# Fitting a minibinder to a transcriptional regulator

The site on this transcriptional regulator posed a mixed chemical problem: its helices presented methionines and aromatic rings to be covered, alongside lysines and glutamates that needed water or polar partners. A 64-residue, three-helix minibinder was altered against it one substitution at a time, each step starting from the best design so far, the parent. All structures and binding effects here were computed, and experiments might show otherwise.

Target sequence: MAQTKPLTKAEEEIMQALWQQGKAFIKDIVDTMPEPKPHYNTVSTIIKILCDKGFVGFETFGKANRYYPLVEKEAYTKKTMNQFVKKYFGGSFANMLSFFAQEKDISIQELENVLKEMRSANDKKAKK

Starting binder: QNEEVVQYFDFVSDFLREKGGDSPTSRRLFRKFEKALKRFRKTRDPEIAFRVAFLGFVLIQLMS

Folding the sequences together gives this model.
């Protein structure tokens, strides 16, 4: 299981590179990272942490490893947002709706549309 | 802390911009999400964080 906490900024930047490239050697990851680019050894250290957390796998080519994501970006985002919502709303969807219904920037009609769409999406994802 | 929360919300914003739904409802809610996030960056108000988290969650659920 991947960690439920959000990635650190450094971890996220590496995962973004991997999600974009699919599979990459550390040099390739460094080349895609924003300026100022980290040192090779910094990326290597953080990738080991990501491997230990279950986010990254690798395959060995001679003396180098090619890394790839074990956790898809969408799956990570959905899981971490669910945990975040649970933290803020005590795991209660009803509390979330009550809070949201008090917001003047979202109309009751918009809330109803959202609930209808969420119920439809839930039915499609339900496995019986 | 609040810096980790802002970082995570920024990650979610980028994800939704790339992969979010394109329906009129999704687009309107995404604009509200971005507005709320901008305010949260400035104020760090926990009530605004609730709003950002809810809108992010809803937008993610609307993806098909």
């Amino acid at each position: 299981m991947a960690q439920t906490k959000p990635l650190t900024k450094a971890e996220e930047e590496i995962m973004q590179a991997l999600w974009q490239q699919g599979k990459a050697f550390i040099k390739d990851i460094v080349d895609t990272m924003p300026e100022p680019k980290p040192h090779y050894n910094t990326v290597s250290t953080i990738i080991k942490i990501l491997c230990d957390k279950g986010f990254v796998g690798f395959e060995t080519f001679g003396k180098a490893n090619r890394y790839y994501p074990l956790v898809e970006k969408e799956a990570y985002t959905k899981k971490t947002m669910n945990q975040f919502v649970k933290k803020y709303f005590g795991g209660s969807f009803a509390n979330m709706l009550s809070f949201f219904a008090q917001e003047k920037d979202i109309s009751i009609q918009e809330l109803e549309n959202v609930l209808k769409e969420m119920r439809s999406a839930n039915d499609k994802k339900a496995k019986k | 802390q609040n810096e980790e929360v802002v970082q995570y919300f920024d990650f979610v914003s980028d994800f939704l911009r790339e992969k979010g739904g394109d329906s009129p409802t999704s687009r309107r809610l995404f604009r509200k999400f971005e507005k709320a996030l901008k305010r949260f960056r400035k104020t760090r108000d926990p009530e605004i964080a609730f709003r950002v988290a809810f809108l992010g969650f809803v937008l993610i659920q609307l993806m098909s």

## Step 1: Phe57→Tyr

Phe57, in binder helix 3, lay against target Met81, Val85, Phe93, Met96 and Met118. With tyrosine there, predicted binding was better, and the variant became the parent. The new ring touched only Met81, Val85 and Met96 of that group, so the contacts did not explain the gain.

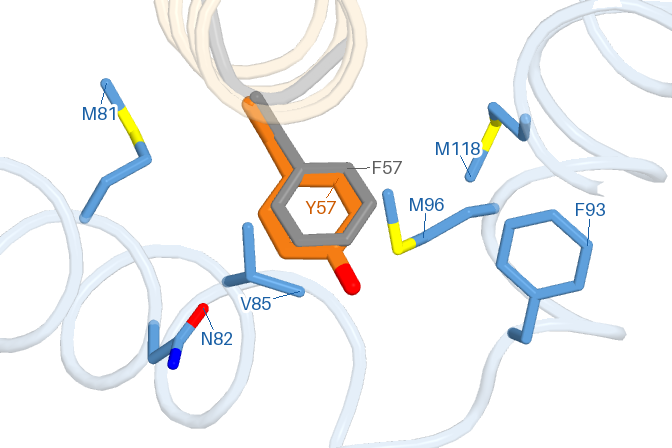
Phe57→Tyr, with the old side chain gray, the new one orange and target residues, including Met81, Val85 and Met96, blue. Throughout, dashed lines are the polar contacts of just the one model drawn; some don't hold up in repeat predictions, and the text doesn't count them.

## Step 2: Gln7→Arg

Gln7, in binder helix 1, grazed target Thr8, Lys9 and Glu12. Predicted affinity decreased with arginine, and the parent was kept. Arg7 settled against target Thr8 and Lys9, perhaps bringing like charges too close.

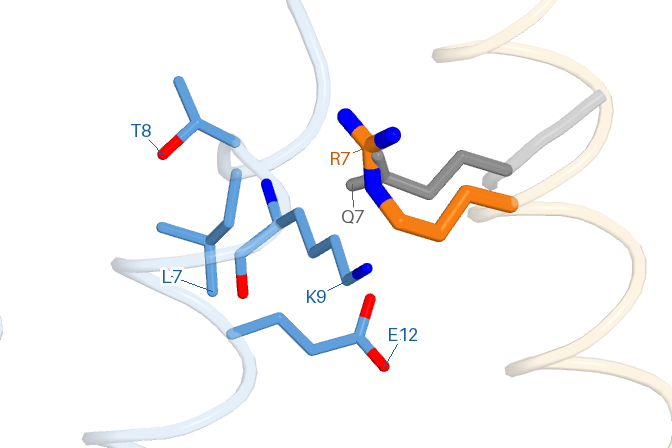
Gln7→Arg beside target Thr8, Lys9 and Glu12.

## Step 3: Ser64→His

The binder's last residue, Ser64, brushed target Glu74, Lys78 and Lys125. Modelled binding was impaired in the histidine variant. His64 remained peripheral, while contacts shifted elsewhere; the loss of binder Arg28's salt bridge to target Glu110 may have contributed.

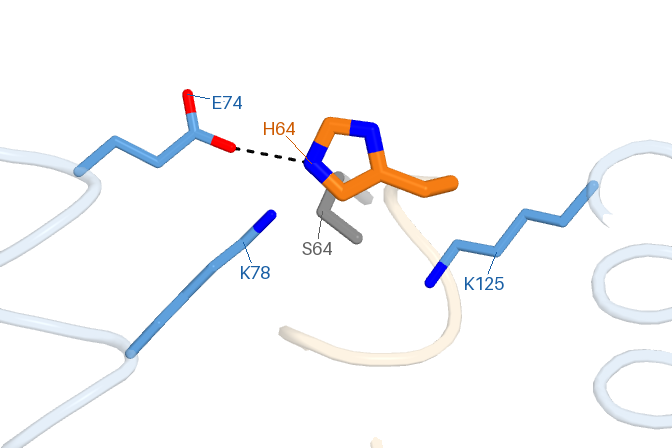
Ser64→His near target Glu74, Lys78 and Lys125, with the parent laid onto the new pose.

## Step 4: Tyr8→Asn

Tyr8, in binder helix 1, nestled among target Pro6, Tyr76, Thr80, Met81 and Phe84 and hydrogen-bonded to the target backbone at Thr77 and Met81. The asparagine form was predicted to grip far less tightly. It could not be placed reliably, but so short a side chain probably could not replace both the ring's packing and the hydroxyl's reach.

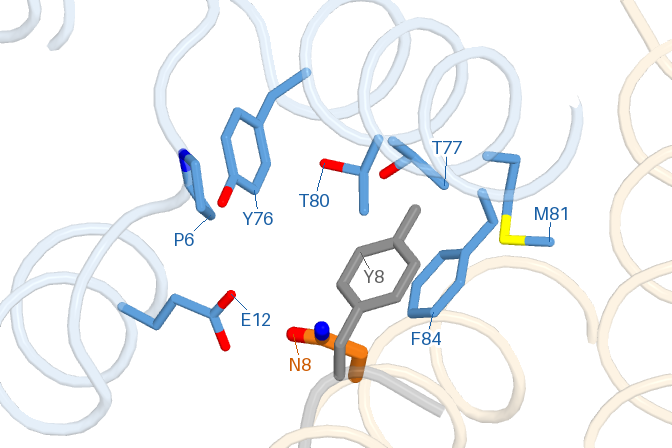
Tyr8→Asn with target Pro6, Tyr76, Met81 and Phe84.

## Step 5: Leu29→Ala

Leu29, in binder helix 2, rested on target Val114. Against the parent, the alanine variant lost heavily on predicted affinity. No trustworthy pose emerged. Leucine's bulk may have supported the binder's own helix packing as well as the interface.

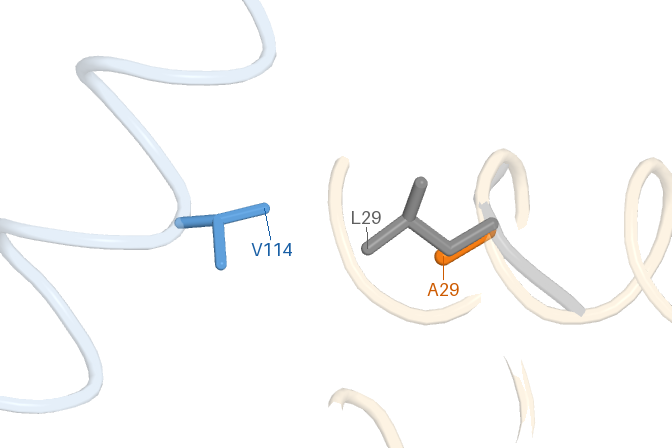
Leu29→Ala near target Val114, with the variant laid onto the parent's pose.

## Step 6: Gln61→Arg

Gln61, late in binder helix 3, touched target Met118. Under the arginine substitution, computed binding was worse. Arg61 kept that contact, leaving the cause unclear, though it may have added a charge with no partner.

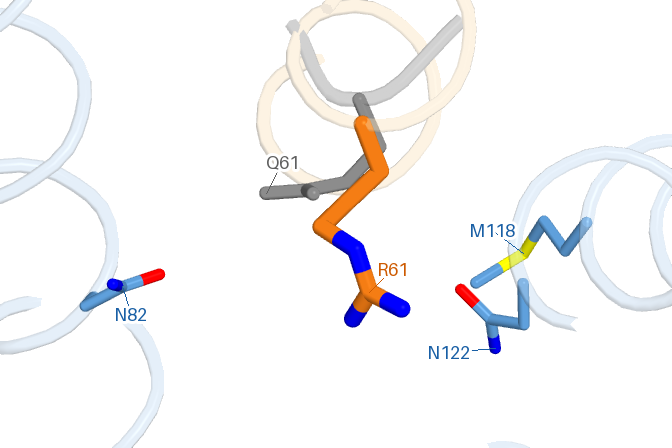
Gln61→Arg among target Asn82, Met118 and Asn122.

## Step 7: Thr25→Ile

Thr25, in binder helix 2, leaned on target Glu117 and hydrogen-bonded to it. Expected affinity fell with isoleucine. Ile25 met target Val114 instead, while binder Val58 lost its hold on that residue. New hydrogen bonds elsewhere apparently did not repay the missing hydroxyl and altered packing.

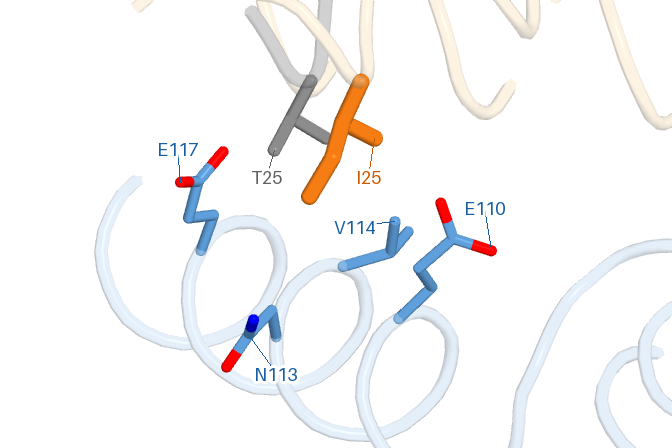
Thr25→Ile beside target Asn113, Val114 and Glu117.

## Step 8: Leu62→Ile

Leu62, in binder helix 3, contacted target Glu117 and Met118. In predicted binding, the isoleucine variant was improved, and it became the parent, retaining Tyr57. Ile62 had the same partners, so the contacts gave no explanation; branching nearer the backbone may simply have fitted better.

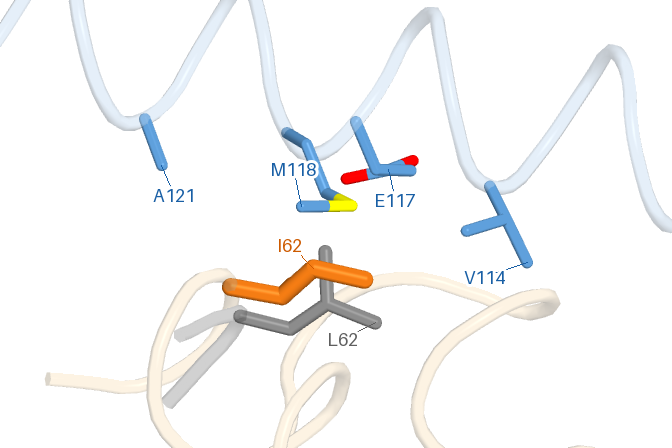
Leu62→Ile next to target Glu117, Met118 and Ala121.

## Step 9: Gln61→Arg

Binder Gln61, now beside Ile62, still lay on target Met118. The arginine form was modelled as gripping far less tightly than this parent. Arg61 kept the contact and hydrogen-bonded to target Asn122, while binder Tyr8 lost target Tyr76. An added hydrogen bond was thus a poor guide to the overall result.

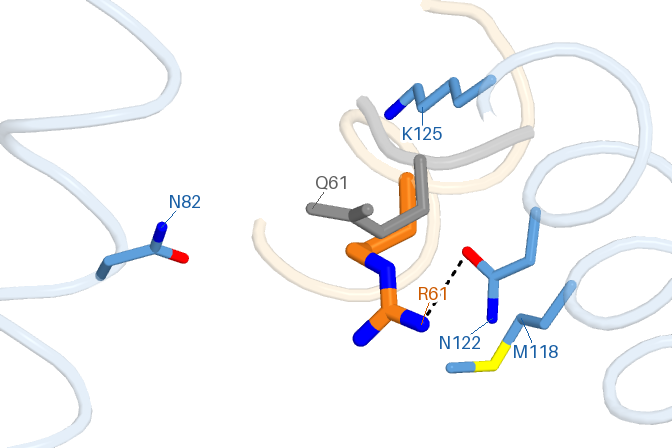
Gln61→Arg with target Met118, Asn122 and Lys125.

## Step 10: Val58→Ile

Val58, in binder helix 3, sat against target Val114 and Met118. The isoleucine variant roughly tied on predicted affinity, so valine stayed. Ile58 kept target Val114 and exchanged Met118 for Phe93, plausibly an even trade of nonpolar surface.

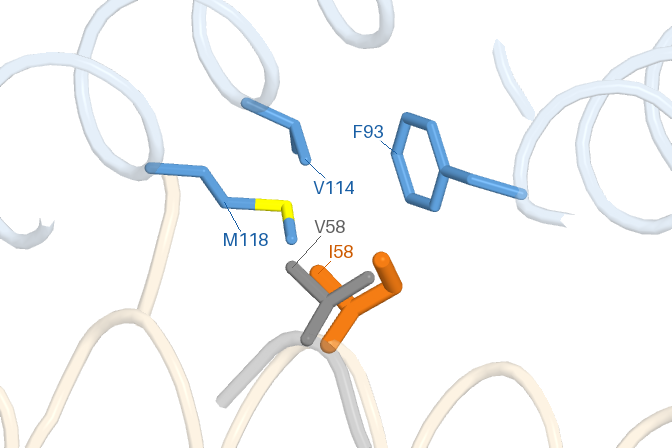
Val58→Ile among target Phe93, Val114 and Met118.

## Step 11: Arg51→Phe

Arg51, in binder helix 3, touched target Phe100 and formed a salt bridge with target Glu103. With phenylalanine, predicted binding was worse. The ring reached target Phe100, Asp105 and Ile106, but extra packing probably could not replace a positive charge beside acidic residues.

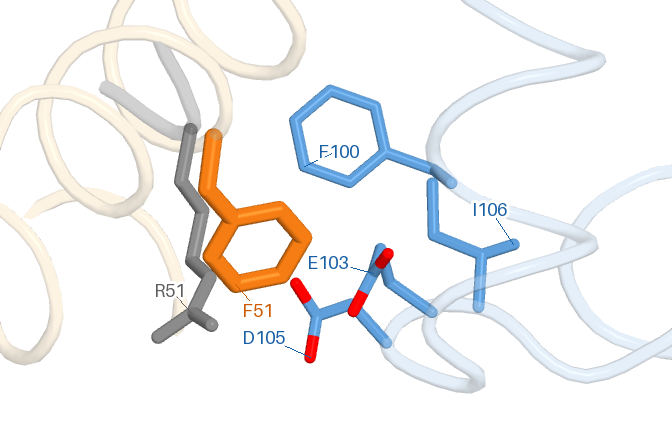
Arg51→Phe near target Phe100, Glu103, Asp105 and Ile106.

## Step 12: Glu4→Asp

Glu4, early in binder helix 1, made a salt bridge with target Lys5. Computed affinity decreased following the change to aspartate. Asp4 held no lasting target contact, suggesting that the same charge, on a chain one methylene shorter, fell out of reach.

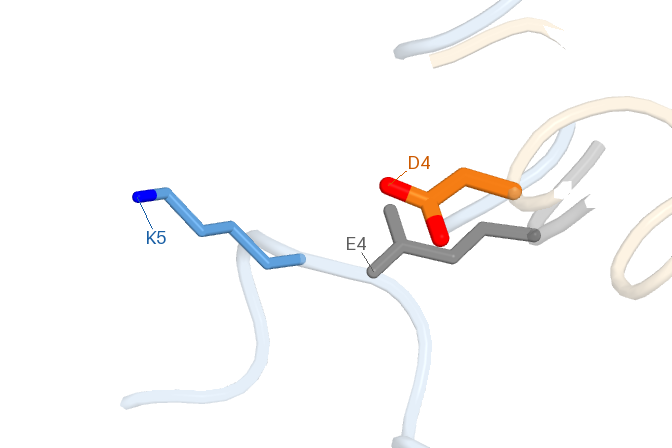
Glu4→Asp with target Lys5.

## Step 13: Phe54→Val

Phe54, in binder helix 3, pressed against target Phe89, Met96 and Phe100. Predicted binding was severely impaired in the valine variant. Val54 kept those partners and added target Phe99, but binder Tyr8 lost target Tyr76 and Phe84. The binder may have shifted to fill the ring's vacancy, sacrificing packing elsewhere.

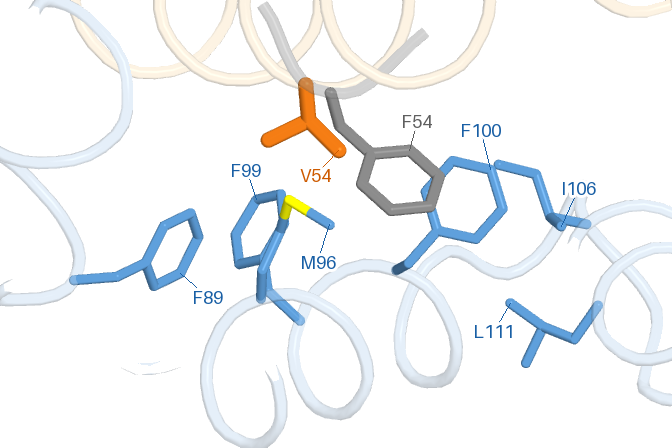
Phe54→Val among target Phe89, Met96, Phe99 and Phe100.

## Step 14: Gly56→Glu

Gly56, in binder helix 3, made only glancing contact with target Met81. The glutamate form was predicted to hold the target far less tightly. Its placement was uncertain; a larger, charged side chain probably found neither room nor enough water there.

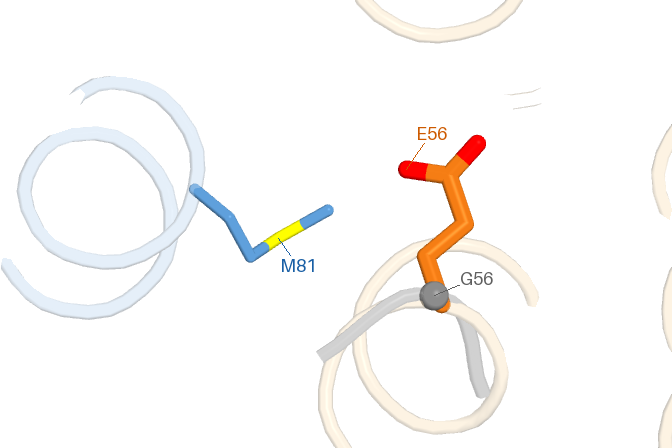
Gly56→Glu near target Met81.

## Step 15: Ala53→Val

Ala53, in binder helix 3, touched target Tyr88. Against the parent, the valine variant won on predicted affinity and was carried forward with Tyr57 and Ile62. Val53 reached target Phe84, Val85, Tyr88 and Phe89, its extra methyl groups likely filling spare hydrophobic space. Binder Gln7 also gained a hydrogen bond to target Glu12.

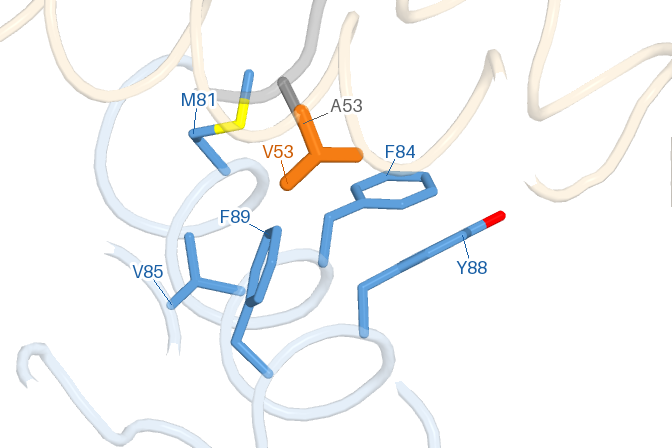
Ala53→Val among target Phe84, Val85, Tyr88 and Phe89.

## Step 16: Gln7→Arg

Binder Gln7 now lay against target Lys9 and hydrogen-bonded to target Glu12. Under the arginine substitution, modelled binding was essentially unaffected, and glutamine stayed. Arg7 formed a salt bridge with target Glu12 and a hydrogen bond to the target backbone at Leu7, but binder Arg28 lost its bridge to target Glu110. The new polar partners may explain why arginine cost less than in step 2.

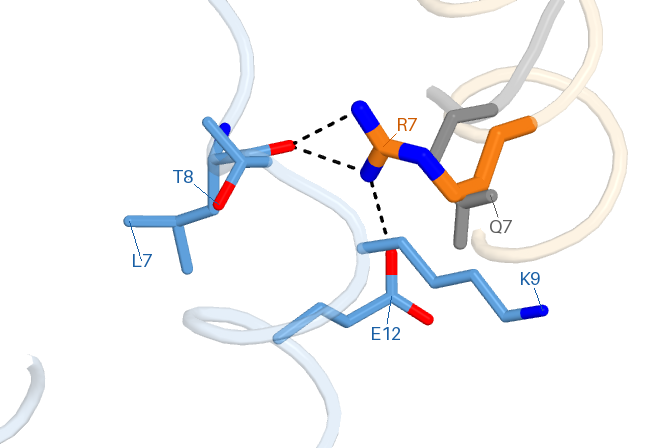
Gln7→Arg with target Leu7, Thr8, Lys9 and Glu12.

## Step 17: Val58→Gln

In this parent, binder Val58 rested on target Val114. Predicted affinity dropped sharply with glutamine, and no dependable pose was found. Since isoleucine had been tolerated, burying a polar amide seemed a likelier problem than size alone.

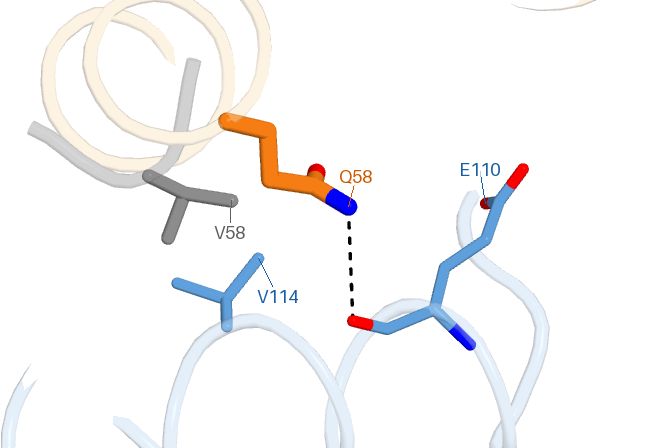
Val58→Gln near target Glu110 and Val114.

## Step 18: Val12→Ile

Val12, in binder helix 1, contacted target Met81. Computed binding was impaired in the isoleucine variant, and the parent stood. Ile12 kept that contact, but binder Tyr8 lost target Tyr76 and binder Ile60 lost target Thr77, hinting that the added bulk crowded a filled space.

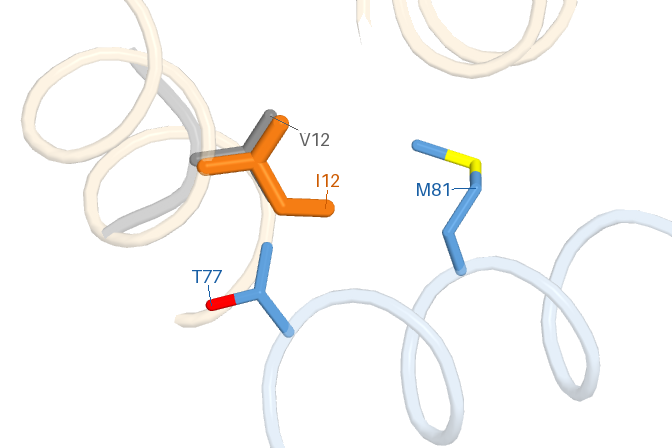
Val12→Ile beside target Thr77 and Met81.

## The final design

The best design combined Ala53→Val, Phe57→Tyr and Leu62→Ile. It was predicted to bind far better than the starting binder, with a confidently modelled interface.

Final binder: QNEEVVQYFDFVSDFLREKGGDSPTSRRLFRKFEKALKRFRKTRDPEIAFRVVFLGYVLIQIMS

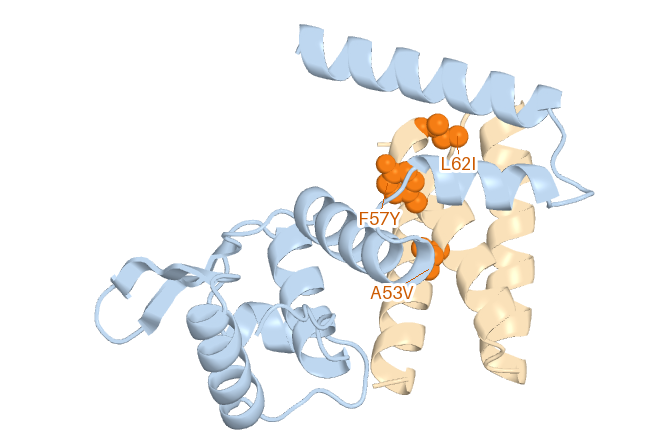
The whole final complex, with the target pale blue, the binder pale orange and the substituted side chains as orange spheres.

## What this target wants from a binder

The predictions favored a closely fitted nonpolar interface carried by binder helices 1 and 3. That meant aromatic rings at Tyr8, Phe54 and Tyr57, valine at 53 against the target's aromatic cluster, valine or isoleucine at 58, and isoleucine at 62. Leu29 in helix 2 was also worth keeping. Binder Phe11, Phe15 and Phe50 made broad contacts but were never varied.

Around this core, the predictions favored polar binder residues able to reach their partners: Glu4 for target Lys5, Thr25 for target Glu117 and Arg51 for target Glu103. They disfavored shrinking binder positions 8, 29 or 54, enlarging Val12, and placing glutamate at 56, glutamine at 58, arginine at 61 or histidine at 64. Arginine at 7 was at best neutral. Every predicted gain came from a conservative substitution in helix 3, at a position already touching the target.